# Designing a minibinder against a tail tube GTA-gp10-like protein

The target was a tail tube GTA-gp10-like protein, or possibly one domain of it.

Target sequence: MAIEEKPFPLDVNEARGEVALWVDDVPLVLAAEMGRLSAVSTRLQCKSLNDLFLRLSDVEAAATVAGIELLTVKGKPLEAITKLKLKHFGDCRVAFLAVLAHHFDGEDPGNVEAADKAA

The site was a largely hydrophobic surface formed by helices, bordered by a short strand and an acidic loop. The binder had 63 residues and three helices.

Starting binder: SRRLTEEERRQIRKYIRKLRERVRRTGSPSAKALLRQYIKLLRRPESWSPEIIEAMLRFIASQ

Here is the predicted structure of the unmutated complex.
Amino acid sequence: MAIEEKPFPLDVNEARGEVALWVDDVPLVLAAEMGRLSAVSTRLQCKSLNDLFLRLSDVEAAATVAGIELLTVKGKPLEAITKLKLKHFGDCRVAFLAVLAHHFDGEDPGNVEAADKAA
Amino acid sequence: SRRLTEEERRQIRKYIRKLRERVRRTGSPSAKALLRQYIKLLRRPESWSPEIIEAMLRFIASQ
């Protein structure tokens, strides 16, 4: 069956790990740049990367709002937040995990060795 | 590196099927992006840190 997907109205650079997300009718583009991840981690007072993953992947209002506000690189995150309901949290969690997983993609030679050198 | 057990592989394949169905039904671009990541995990788990593998498996369990 050849059903075409609804086109996403913002430019999404998938090579840079950007992830498209709809909150209601508000399109957003998310990115997990290190500065943005640091901002989310600071806002949520995370103690580790694993803690950040848990907070963003859970059904939690404060973490979801922080993720939308701080990880959005295109779109209107404040408008999305005003329309955010519990039924949207599932797709938000999916988007957050997708953008975080790209940041730690196994093709990056630094998953293990670069982390060792940085320490 | 961390290997996946047979049970873990079954859980990931099951979630991949759920994500494919969600993409088909809704067109969710975020579901499509996550689907790609779980396919990569299943194909080459040794390329991921154990902590990230655990986080991704925990996510499946919470669905």

All structures and binding outcomes described here were computed, and none was measured. Each mutant was made from the incumbent, the best design up to that point, and compared with it.

## Helix 2 and the target surface beneath it

Q37A, in binder helix 2, sharply decreased predicted affinity. Gln37 had rested against target Ala101, which the shorter alanine hardly reached, and binder Tyr38 also lost its contact with target Leu97. Trimming the side chain probably loosened the packing along this stretch.

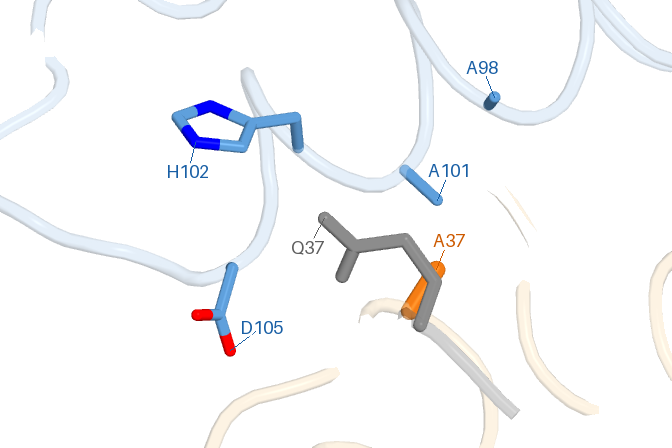
Q37A is shown near target Ala98, Ala101, His102 and Asp105, with the old side chain gray, the new one orange and target residues blue. The close-ups each come from a single predicted structure, whose polar contacts are dashed; the text goes by what most predictions agree on, which may be fewer bonds.

With S28N/K40Y, the modelled interaction got much weaker. Binder Ser28, in the loop before helix 2, had hydrogen-bonded to target Asp91, and binder Lys40 had formed a salt bridge with target Asp105. The mutant could not be placed reliably on the target, and disturbing either polar pairing could have been responsible.

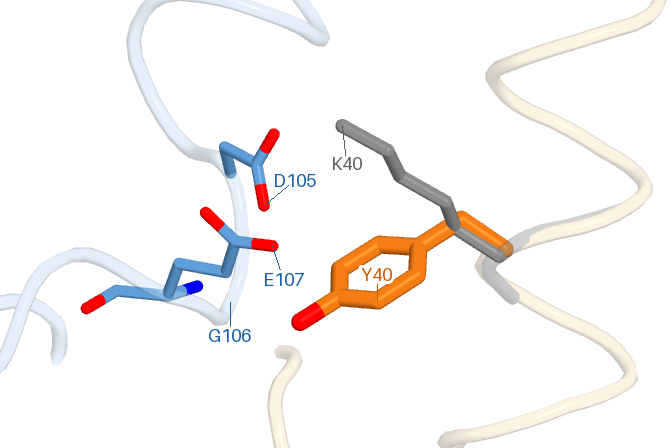
K40Y is overlaid on the earlier design's pose, beside target Asp105, Gly106 and Glu107.

R24K/A33L was predicted to be very harmful. Arg24 in binder helix 1 had made no lasting target contact, whereas binder Ala33 had sat against target Val19. No dependable binding geometry emerged. Leucine may have been too bulky for the alanine's space, although that edit was not tested alone.

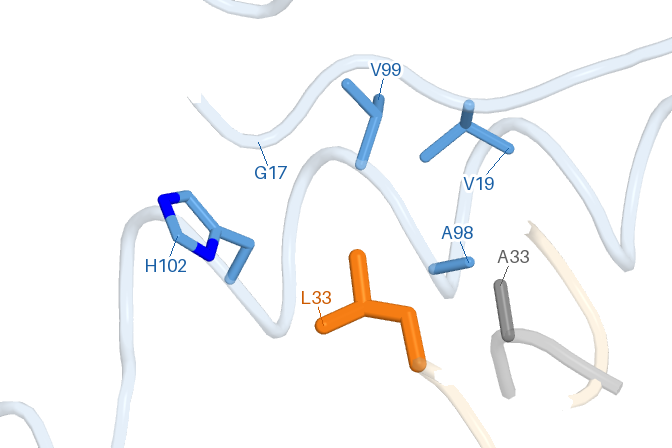
A33L is shown with target Val19, Ala98, Val99 and His102.

## The hydrophobic center and the neighboring strand

I52M, in binder helix 3, increased predicted affinity and was carried forward. Isoleucine had touched target Phe53 and Phe104, and methionine kept both while also reaching target Leu100 and Ala101. Its longer, unbranched side chain probably followed this nonpolar surface more closely.

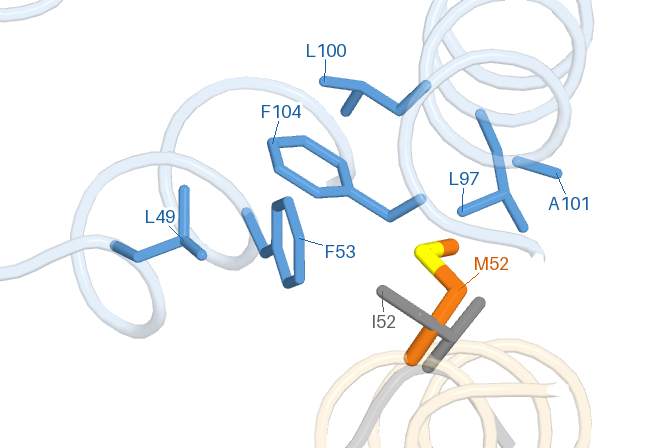
I52M is shown among target Phe53, Leu100, Ala101 and Phe104.

A33V/F59Y made the modelled interaction far weaker than that of the new incumbent. Binder Ala33 had faced target Val19, while Phe59 in helix 3 had lain across target Ser57, Arg93, Val94 and Leu97. The mutant's placement was uncertain. Valine's branching could have crowded the first spot, or tyrosine's hydroxyl could have been hard to accommodate in the second.

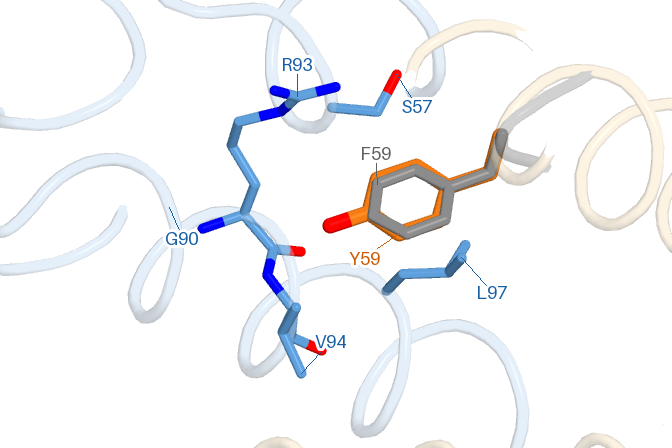
F59Y is superimposed on the earlier design's pose, near target Ser57, Arg93, Val94 and Leu97.

L34V caused a large decrease in predicted affinity. From binder helix 2, Leu34 had nestled among target Val94, Leu97 and Ala98, and with valine there was no well-defined complex. Valine is shorter and less favorable in a helix, so hydrophobic character alone was apparently not enough here.

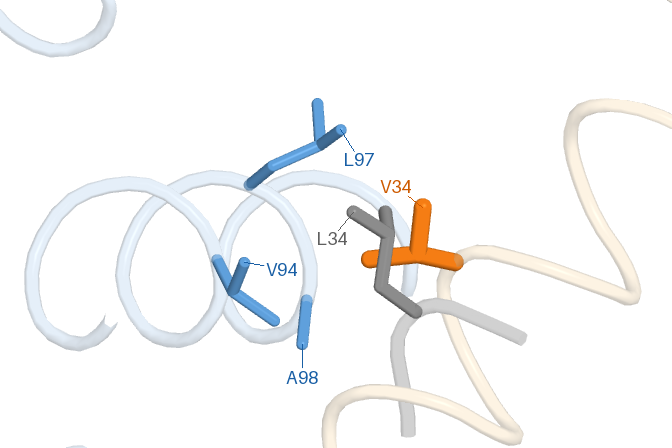
L34V is shown facing target Val94, Leu97 and Ala98.

P29L/R36E was predicted to be harmful. At the start of binder helix 2, Pro29 had touched target Phe8, Ala20 and Trp22, and leucine lost the tryptophan. Reversing the charge at binder position 36 removed the salt bridge to target Glu14. Binder Ser28 and Ser30 also lost their hydrogen bonds to target Asp91, and Ser30 its backbone bond to target Ala20. A new contact between binder Lys40 and target Glu107 evidently did not compensate.

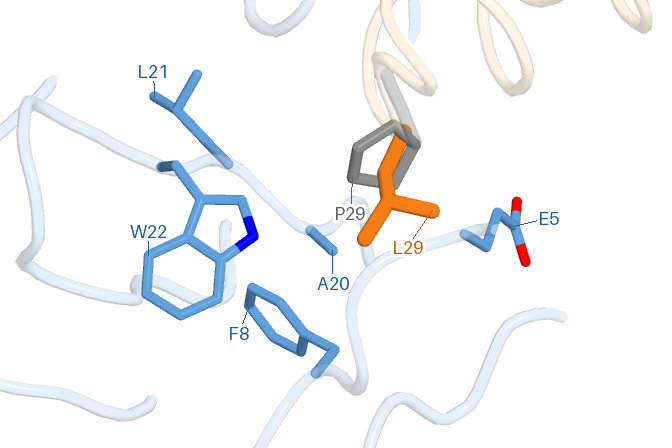
P29L is shown beside target Phe8, Ala20 and Trp22.

After F59N, predicted affinity decreased steeply. Asparagine hydrogen-bonded to target Arg93 and still touched Leu97, but gave up the ring's contacts with target Ser57 and Val94. Although binder Ser30 now reached Val94, a small polar side chain seemed a poor substitute for a broad aromatic face.

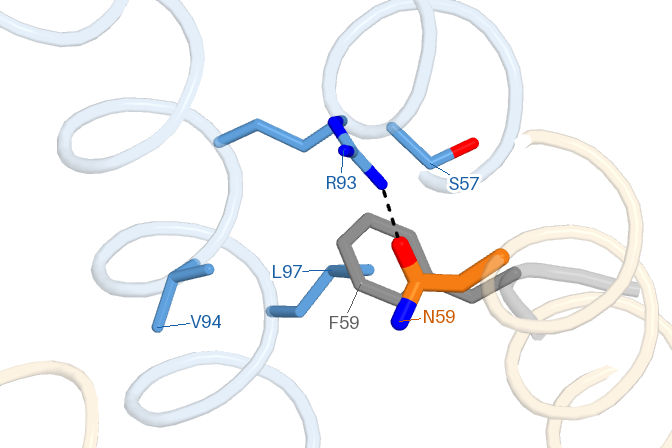
F59N is shown with target Ser57, Arg93, Val94 and Leu97.

P29V/F59Y left the modelled interaction much weaker. The edits altered both the binder proline against target Phe8, Ala20 and Trp22 and the ring over target Val94 and Leu97, and no reliable arrangement was found. Both mutants containing Tyr59 had now fared badly, which cast suspicion on the hydroxyl, but each carried a second edit.

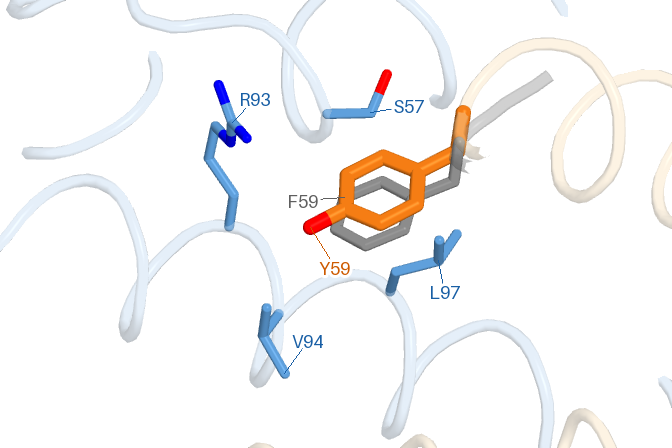
F59Y is shown near target Ser57, Arg93, Val94 and Leu97.

## Helix 3 and the surface around target Phe53

S47R/A55L was predicted to be helpful, and both edits joined the incumbent. In the binder loop before helix 3, Ser47 had only grazed the target, whereas Arg47 made a backbone-to-backbone hydrogen bond with target Gly106. Leu55 kept alanine's contact with target Phe53 and extended to Leu97, though binder Met52 slipped off Phe53. Leucine plausibly filled more of the hydrophobic surface, but this mutant could not separate the two contributions.

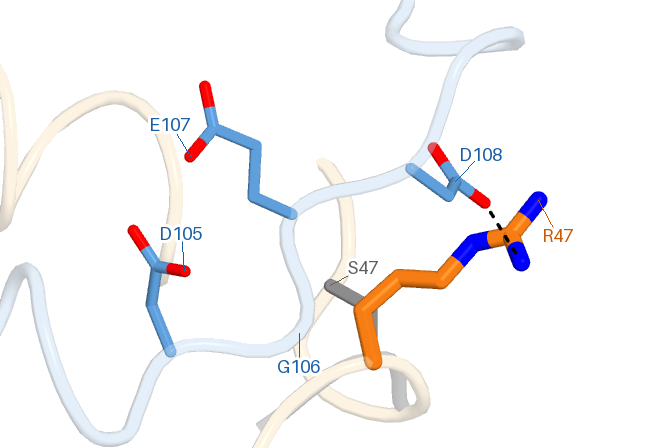
S47R is shown alongside target Asp105, Gly106, Glu107 and Asp108.

R22P/L55E greatly decreased predicted affinity. Binder Glu55 still met target Phe53 but lost Leu97, and it put a charge against a nonpolar patch. Arg22 had skimmed target Gly90, Asp91 and Val94, while proline made no steady contact and may have distorted binder helix 1. The hydrogen bond from binder Ser28 to target Asp91 disappeared too. Contacts gained by binder Arg47 and Met52, with target Glu107 and Phe53 respectively, apparently counted for less.

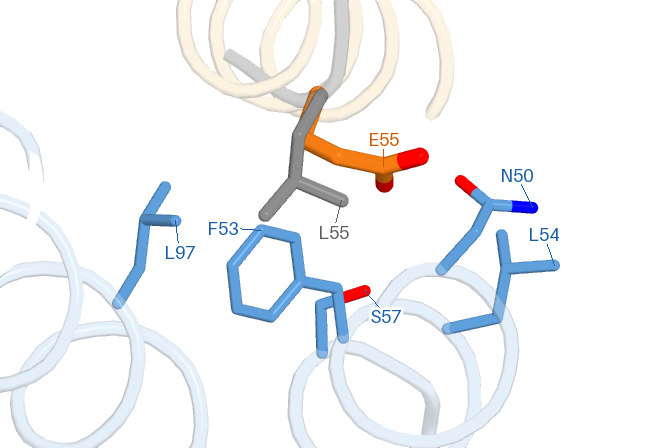
L55E is shown with target Phe53, Leu54 and Leu97.

With Q37A/E51M, the modelled interaction got stronger, and this mutant became the incumbent. Binder Glu51 had had no steady partner, but methionine lay against target Leu49, Asn50 and Phe53. Ala37 kept glutamine's contact with target His102 and lost Ala101. Binder Ala33 gained a backbone hydrogen bond to His102, and binder Met52 regained Phe53. Since Q37A alone had been predicted to be very harmful, the new methionine packing was the likelier source of the gain, although the intervening edits may have changed what position 37 needed.

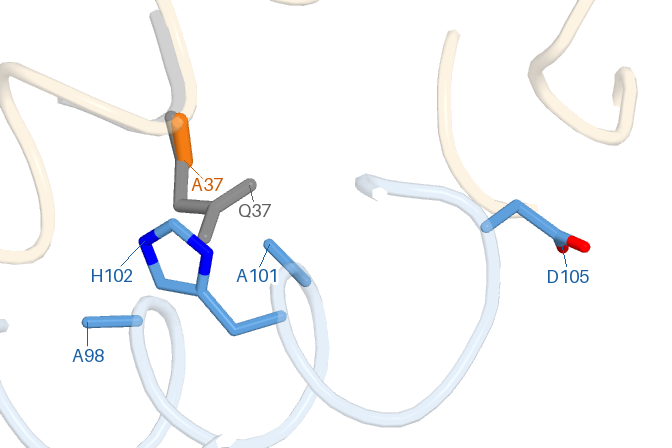
Q37A is shown near target Ala98, Ala101, His102 and Asp105.

## The surface around target Val94

S30A/F59V was predicted to be strongly harmful. Binder Ala30 kept the backbone-to-backbone bond with target Ala20 and added contact with target Val94, but lacked the hydroxyl that had also bonded to Ala20. Val59 retained target Leu97 while losing Arg93 and Val94. Binder Ala37, Tyr38 and Met51 lost contacts as well, suggesting that the fit had loosened well beyond the edited positions.

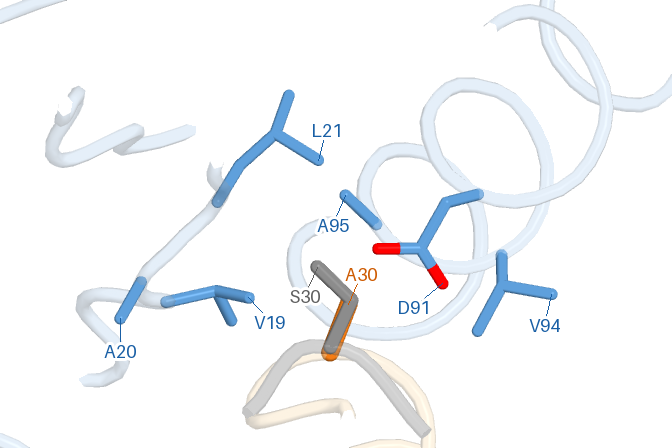
S30A is shown with target Ala20, Asp91, Val94 and Ala95.

L34K decreased predicted affinity by a wide margin. Leucine's contacts with target Val94, Leu97 and Ala98 gave way to an uncertain pose. Burying a lysine charge there would probably be costly, and together with L34V this pointed to a need for both leucine's shape and its nonpolar character.

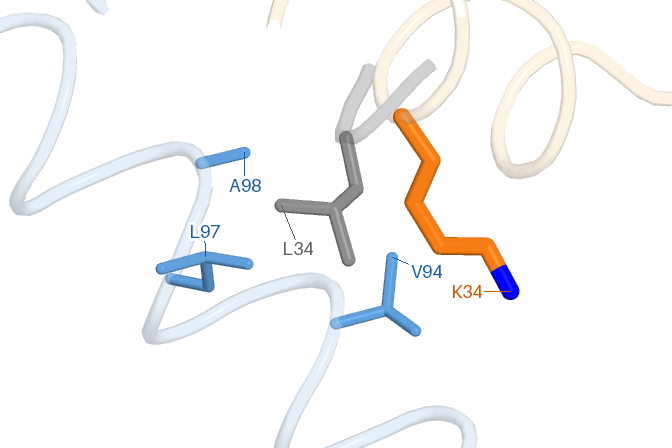
L34K is shown opposite target Val94, Leu97 and Ala98.

## The binder's loops and the target's acidic rim

R36I/R47K left predicted affinity about the same, and the incumbent stayed. Binder position 36 traded its salt bridge with target Glu14 for contact with target His102. Lys47 only brushed the acidic stretch around target Asp105 and Asp108, as Arg47 did by this stage. Neither binder arginine appeared essential, though offsetting effects were possible.

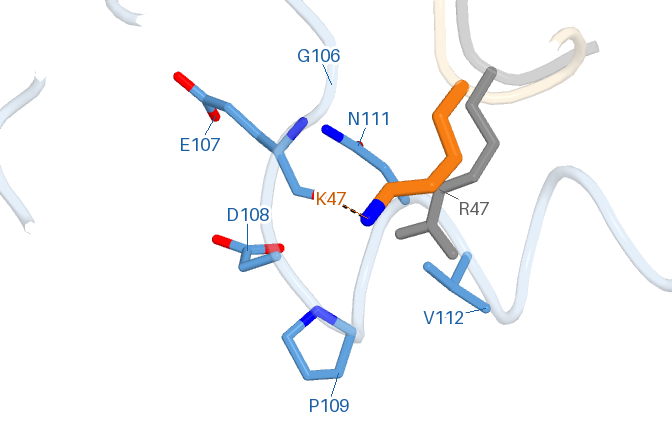
R47K is shown beside target Gly106, Glu107, Asp108 and Pro109.

S28T/W48F made the modelled interaction much weaker. Binder Thr28 lost serine's hydrogen bond to target Asp91. Trp48 had covered target Ala101, Asp105 and Gly106, whereas the smaller phenylalanine scarcely reached Ala101 and Phe104. Hydrogen bonds from binder Ser30 to target Ala20 and from binder Ala33 to target His102 also vanished, so one or both edits may have unseated helix 2.

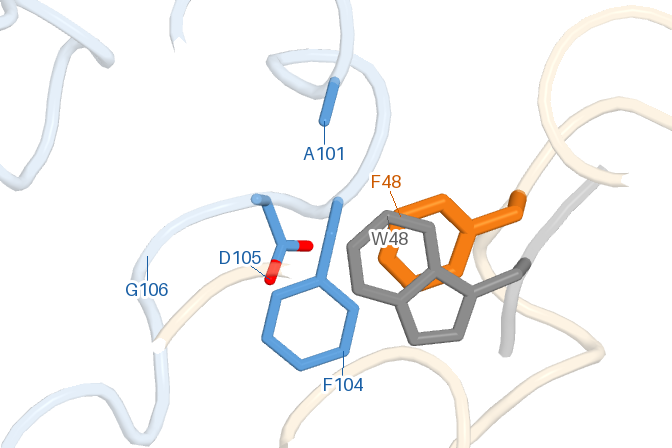
W48F is shown with target Ala101, Phe104, Asp105 and Gly106.

The reversion R47S was predicted to be harmless, but brought no clear gain and was not kept. Serine made the backbone bond to target Gly106 that arginine had once made, a bond that requires no particular side chain. This suggested that Leu55 had supplied most of the earlier benefit of S47R/A55L.

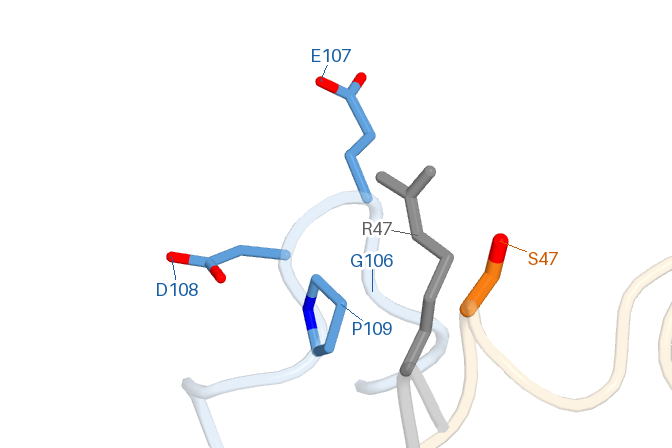
R47S is shown next to target Gly106, Glu107, Asp108 and Pro109.

With R36H/W48E, the modelled interaction was essentially unchanged, and the incumbent remained. Binder His36 touched target Val112 in place of the salt bridge to Glu14. Glu48 lost tryptophan's packing and sat close to the like charge of target Asp105. The contacts did not explain why this was tolerated. The result did suggest that binder Trp48 was replaceable, shifting some suspicion for S28T/W48F toward the threonine.

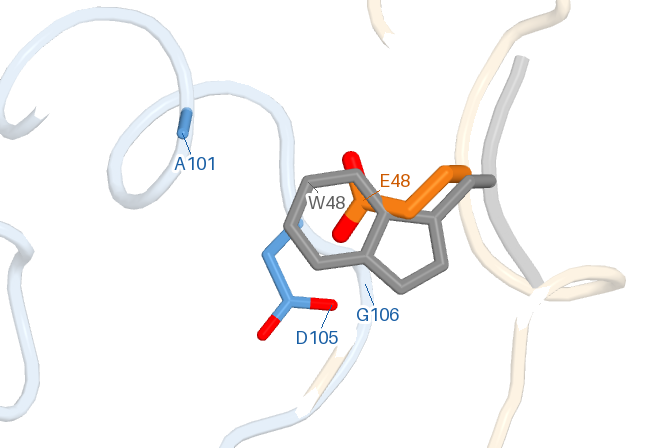
W48E is shown near target Ala101, Asp105 and Gly106.

## The whole interface

The best design overall carried Q37A/S47R/E51M/I52M/A55L. Its predicted affinity was far higher than that of the starting binder, and its interface was modelled with confidence.

Final binder: SRRLTEEERRQIRKYIRKLRERVRRTGSPSAKALLRAYIKLLRRPERWSPMMIELMLRFIASQ

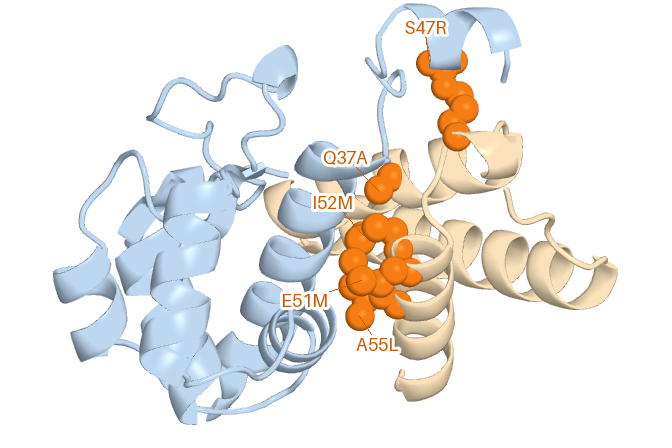
The final complex is shown with the target pale blue, the binder pale orange and the side chains that differ from the start as orange spheres.

The predictions favored broad hydrophobic coverage of the target helices around Phe53, Val94, Leu97 and Ala101. On the binder, this meant leucine at 34 and phenylalanine at 59, both supported by single edits. It also meant longer nonpolar side chains along helix 3: methionine at 52 and, on the evidence of paired edits, methionine at 51 and leucine at 55.

Near the target's strand and Asp91, the predictions favored keeping the binder's compact residues, with Ser28 and Ser30 for hydrogen bonding and Pro29 and Ala33 for close packing, though these were only ever changed alongside other edits. Binder positions 36 and 47 accepted varied side chains, while the evidence at 37 and 48 was mixed. The predictions argued against shortening Leu34, replacing Phe59, placing charges on the hydrophobic face at 34 or 55, and adding bulk where the start of helix 2 met the target.